Interviewer: A phenylalanine sits at the heart of this site, among the hydrophobic helices of our target, an Actinomycetota methylase involved in ubiquinone/menaquinone biosynthesis.

The target sequence is: MDHMAGRTVDVDRLSHMPRGGPDASCLDRLLQTNRQEYLDRDSDAPADVARKRSVIRALDWTGQVFGNHEKFAKIALDEVADVADPRILELGAGHGGLSRKLLEWHPTARLTITDVEPASVAAIAASELGSHPRATVREMDATAMDAADGEFDLAVFALSFHHLPPPAAARVFAEGTRVATKLLIIDLPRPPAPLHLLRLAAMLPWAPVVPFVHDGVISSLRCYSASALRALAAHADPSIDVELRGGLFGPQVVVAGRHR

The starting minibinder, 78 residues long, is: GDGDGELTMESLFDLAEDAAEDLRAEYPDVFDALSDSDAPFDPTEEDVAHLTPEERRLFFSFRRIFLFNMFHEGAPLF

How do they meet?

Designer: That residue is target Phe212, and binder helix 4 covers it and the nearby Met203 and Trp206. Binder helix 1 lies against target Arg35, Leu204 and Pro208, while helix 3 meets Arg57 and Trp61. All structures and binding outcomes here come from computation rather than experiment.

Interviewer: Each step alters the best design so far, the template. What does Met70Phe do in helix 4?

Designer: Predicted affinity rises sharply. Methionine touches target Thr62 and Phe212, whereas phenylalanine lies among the target's Phe66, Met203 and Phe212. The ring probably suits this aromatic, greasy patch better, although the whole binder also shifts, bringing its Ser35 and Ser37 into new hydrogen bonds. This becomes the template.

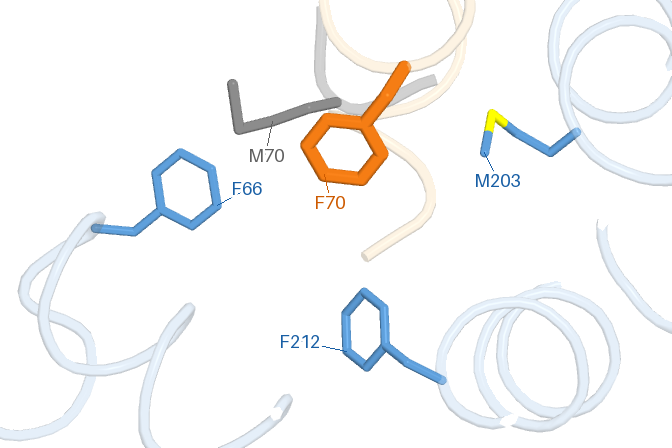
Met70Phe, with the old binder laid onto the new pose, shows the old side chain in gray, the new in orange, and target Phe66, Met203 and Phe212 in blue. These views use one predicted model apiece and draw its polar contacts as dashes; the text goes by what most predictions agree on, which may be fewer bonds.

Interviewer: And Phe41Gly, in helix 3?

Designer: Predicted binding is reduced. The ring rests against target Trp61, Thr62 and Phe212, while glycine only grazes Trp61. The binder moves and its Pro40 takes up contacts there, apparently without making up for the missing side chain.

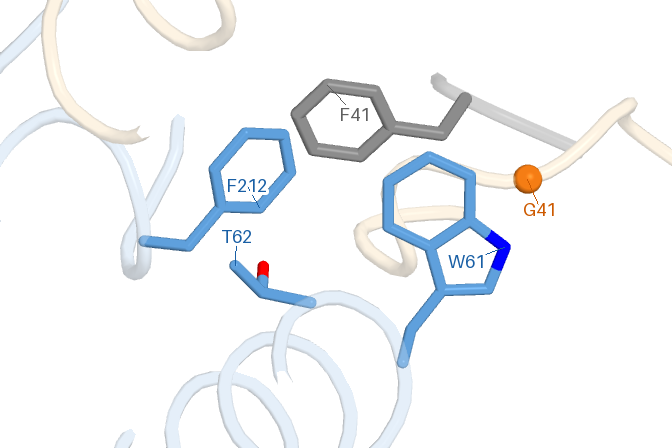
Phe41Gly is shown with target Trp61, Thr62 and Phe212.

Interviewer: What about Phe41Leu?

Designer: It is a much poorer predicted binder. Leucine reaches target Ala58 and Trp61 but not Thr62 or Phe212, and the binder repositions. Both replacements suggest that the ring is needed to span Trp61 and Phe212, though the contacts don't explain why leucine fares worse than glycine. Phe41 stays.

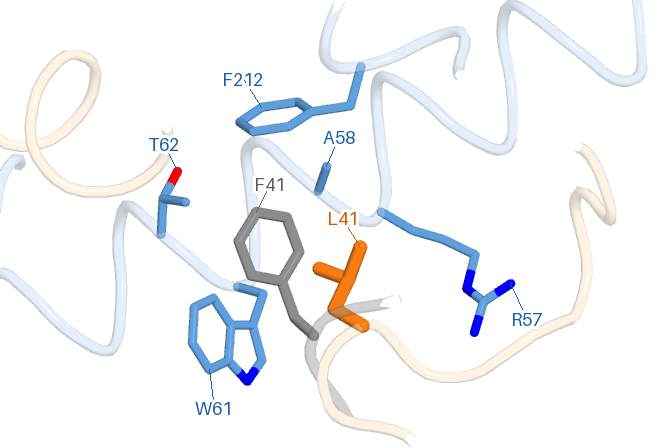
Phe41Leu appears beside target Ala58, Trp61, Thr62 and Phe212.

Interviewer: How does Ile65Leu fare in helix 4?

Designer: Predicted binding is essentially unchanged. Either isomer leans on target Trp206, which seems indifferent to where the chain branches. The template keeps isoleucine.

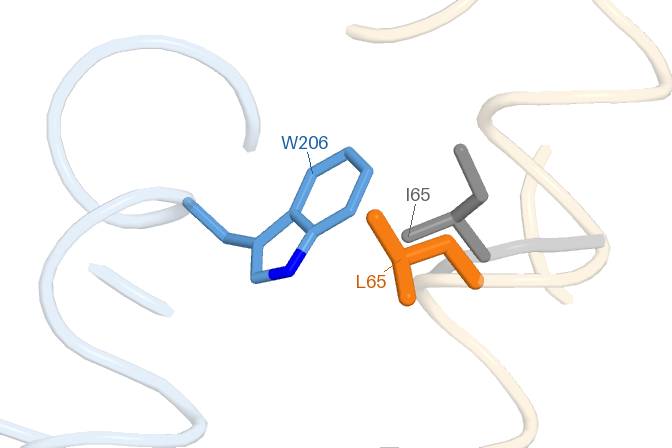
Ile65Leu is shown next to target Trp206.

Interviewer: The next step pairs Glu73Phe with Pro76Gly, in the same helix. What happens?

Designer: The pair is predicted to be tolerated, with no clear gain. Phenylalanine meets target Leu198 and Ala202, just as glutamate does, and glycine keeps only a trace of proline's contact with target Arg199. Neither is carried forward.

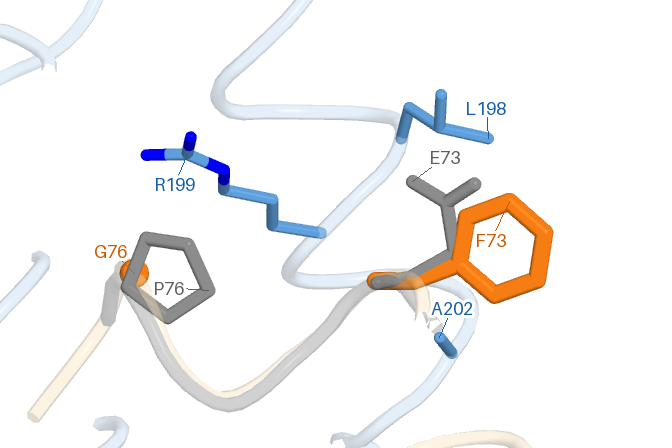
Glu73Phe and Pro76Gly appear with target Leu198, Arg199 and Ala202.

Interviewer: And Phe78Val, at the binder's tail?

Designer: Predicted affinity falls steeply. In the template, this ring nestles among target Met203, Phe212, Val213 and Gly216. Valine leaves that spot and merely brushes the target's Thr62, Phe66 and Leu188. It is probably too short to anchor the tail, and Phe78 stays.

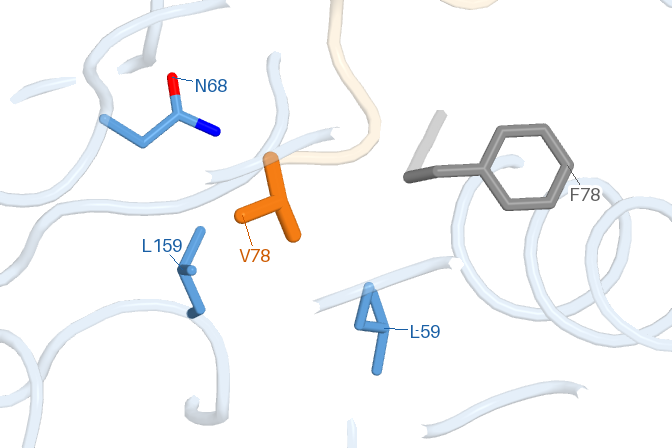
Phe78Val is shown with target Leu59, Asn68 and Leu159, the old binder overlaid on the new pose.

Interviewer: What about Leu7Ala, in the loop before helix 1?

Designer: Predicted affinity holds about level. Leucine only skims target Leu30, so there is presumably little to lose when alanine makes no lasting contact. Binder Glu6 gains contacts as helix 1 gives up others, and the template stands.

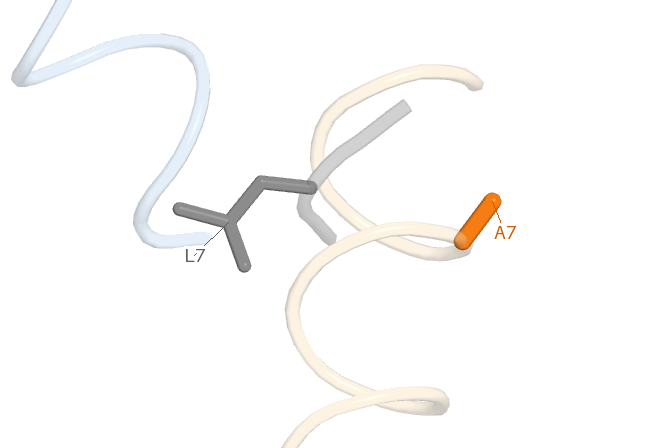
Leu7Ala is shown with the old binder overlaid on the new pose and no target residue near enough to draw.

Interviewer: What does Ser37Asp do in helix 3?

Designer: It is predicted to be severely damaging. Serine sits against target Ser54 and Arg57, with its backbone hydrogen-bonded to Ser54. Aspartate instead touches target Ala50 and makes a backbone hydrogen bond to Arg57, and the binder shifts. A carboxylate may be hard to accommodate at this close approach, even with arginine nearby. Serine is retained.

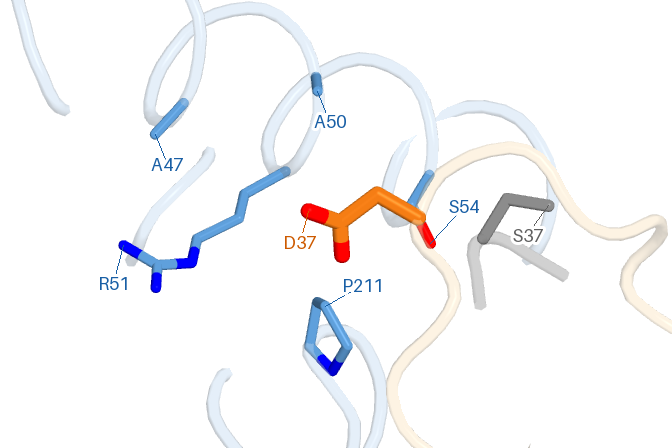
Ser37Asp appears with target Ala50, Arg51 and Ser54, the old binder overlaid on the new pose.

Interviewer: And Pro40Leu together with Glu73Leu?

Designer: Predicted binding is improved. In helix 3, Leu40 keeps proline's partner, target Val210. In helix 4, Leu73 keeps target Ala202 but loses Leu198. Elsewhere, binder Phe41 gains target Ala58 and binder Phe71 gains Trp61, while some other contacts lapse. Leucines plausibly suit these nonpolar surfaces, but neither mutation can take the credit alone. Both enter the template.

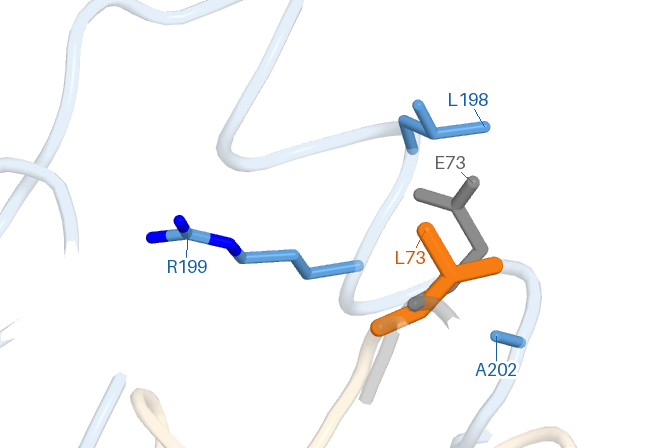
Glu73Leu is shown with target Leu198, Arg199 and Ala202.

Interviewer: How about Glu10Asp with Leu77Tyr?

Designer: The result is a comparable predicted binder. In helix 1, aspartate preserves the hydrogen bonds to target Thr33 and the Asn34 backbone, but loses the salt bridge to Arg35. In helix 4, tyrosine trades leucine's contacts with target Leu200, Met203 and Ser220 for Pro191 and a hydrogen bond to Arg199. Gains and losses may cancel, and neither mutation is kept.

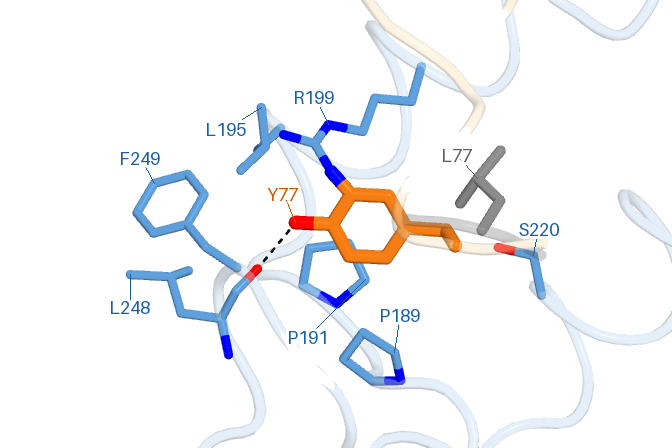
Leu77Tyr appears among target Pro189, Pro191, Arg199 and Ser220.

Interviewer: What comes of Met9Ile with Pro76Gly?

Designer: Predicted affinity hardly moves. Isoleucine, in helix 1, loses methionine's contact with target Gln32 but still meets Leu31 and Leu221, which may be all this position needs. Glycine again loosens the contact with target Arg199. The template stays as it is.

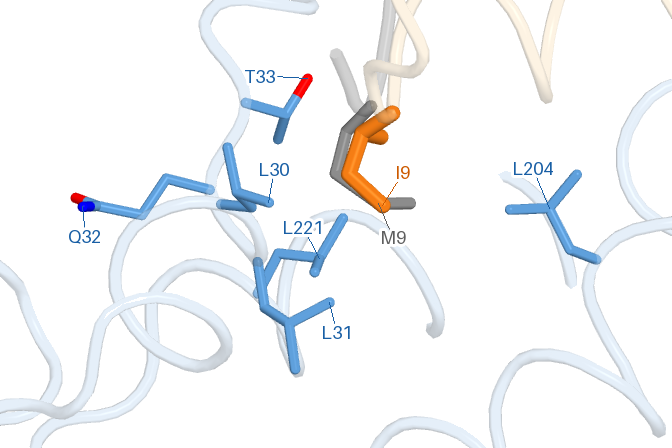
Met9Ile is shown with target Leu31, Gln32 and Leu221.

Interviewer: And Leu73Phe?

Designer: It is predicted to be tolerated, without benefit. Both side chains touch target Ala202, and the larger ring finds no additional partner. Leucine remains.

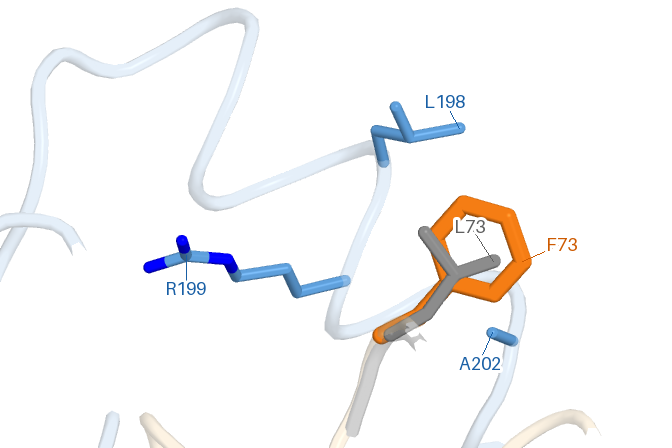
Leu73Phe appears beside target Leu198, Arg199 and Ala202.

Interviewer: What does Pro76Gly do alone?

Designer: It leaves predicted binding about unchanged. Proline rests on target Arg199, whereas glycine scarcely reaches that residue or Pro189. With the mutation isolated, we can infer that proline's contact contributes little, though the template keeps it.

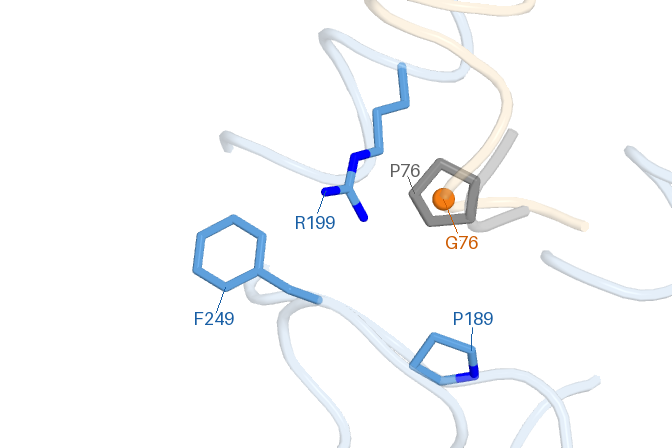
Pro76Gly is shown with target Pro189, Arg199 and Phe249.

Interviewer: Back in helix 3, what about Ser37Gln with Asp38Lys?

Designer: Together they are predicted neither to improve nor to impair binding appreciably. Glutamine gives up serine's hydrogen bonds with target Ser54 and lies against Ala58, Trp61 and Phe212. Lysine loses aspartate's salt bridge to target Arg57 and finds no stable partner. Glutamine's new contacts may compensate, so the trouble with Ser37Asp is unlikely to be size alone. The pair is not adopted.

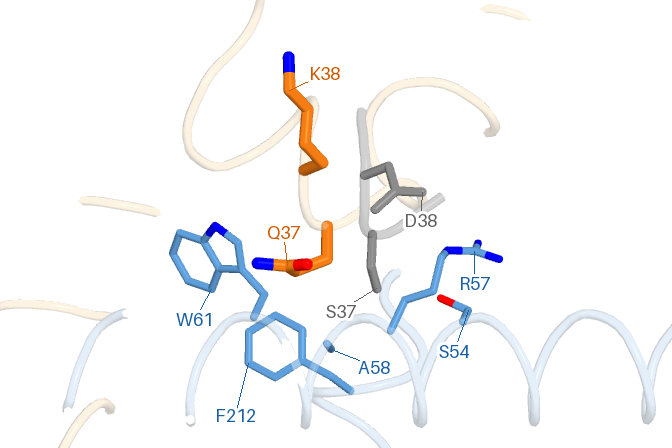
Ser37Gln and Asp38Lys appear with target Ser54, Arg57, Ala58, Trp61 and Phe212.

Interviewer: And Met9Ile combined with Leu73Phe?

Designer: Predicted affinity is much the same. Isoleucine holds target Leu31 and Leu221 without Gln32, and phenylalanine takes leucine's place against target Ala202. These hydrophobic swaps seem to preserve what matters, and the template is unaltered.

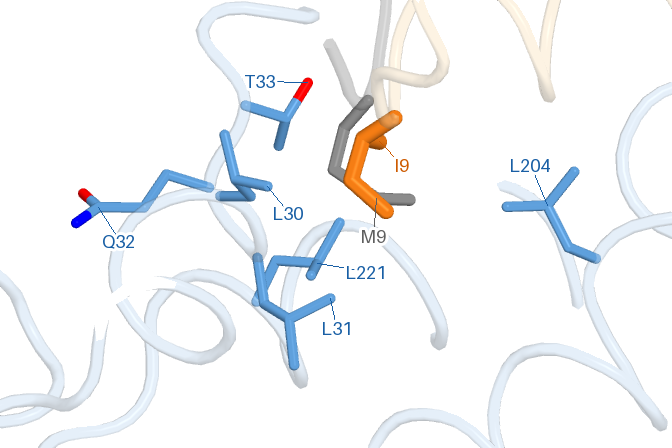
Met9Ile appears among target Leu31, Gln32, Leu204 and Leu221.

Interviewer: Which design comes out best overall?

Designer: The one carrying Pro40Leu, Met70Phe and Glu73Leu. It is a far better predicted binder than the start, and its interface is modelled with confidence.

Its sequence is: GDGDGELTMESLFDLAEDAAEDLRAEYPDVFDALSDSDALFDPTEEDVAHLTPEERRLFFSFRRIFLFNFFHLGAPLF

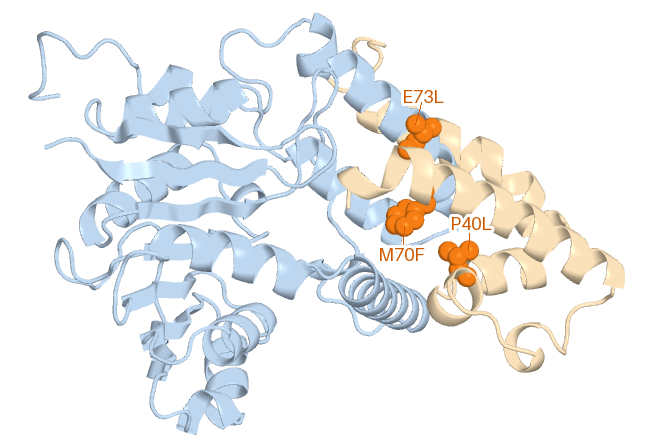
The whole final complex shows the target in pale blue and the binder in pale orange, with the side chains changed by Pro40Leu, Met70Phe and Glu73Leu as orange spheres.

Interviewer: So what does this target want from a binder?

Designer: The predictions favor phenylalanines at binder positions 41, 70 and 78, all converging on target Phe212 and extending to its neighbours Trp61, Phe66 and Met203. They also favor leucines at binder positions 40 and 73, taken as a pair, against target Val210 and Ala202. Position 37 suits a neutral polar residue: serine, or glutamine when accompanied by Lys38.

Binder positions 9, 65 and 73 accept the hydrophobic alternatives tried, and positions 7 and 76 can be trimmed. The salt bridges from binder Glu10 and Asp38 each appear dispensable, at least within the paired mutations. What the predictions argue against is aspartate at position 37, and smaller or nonaromatic side chains in place of the rings around target Phe212.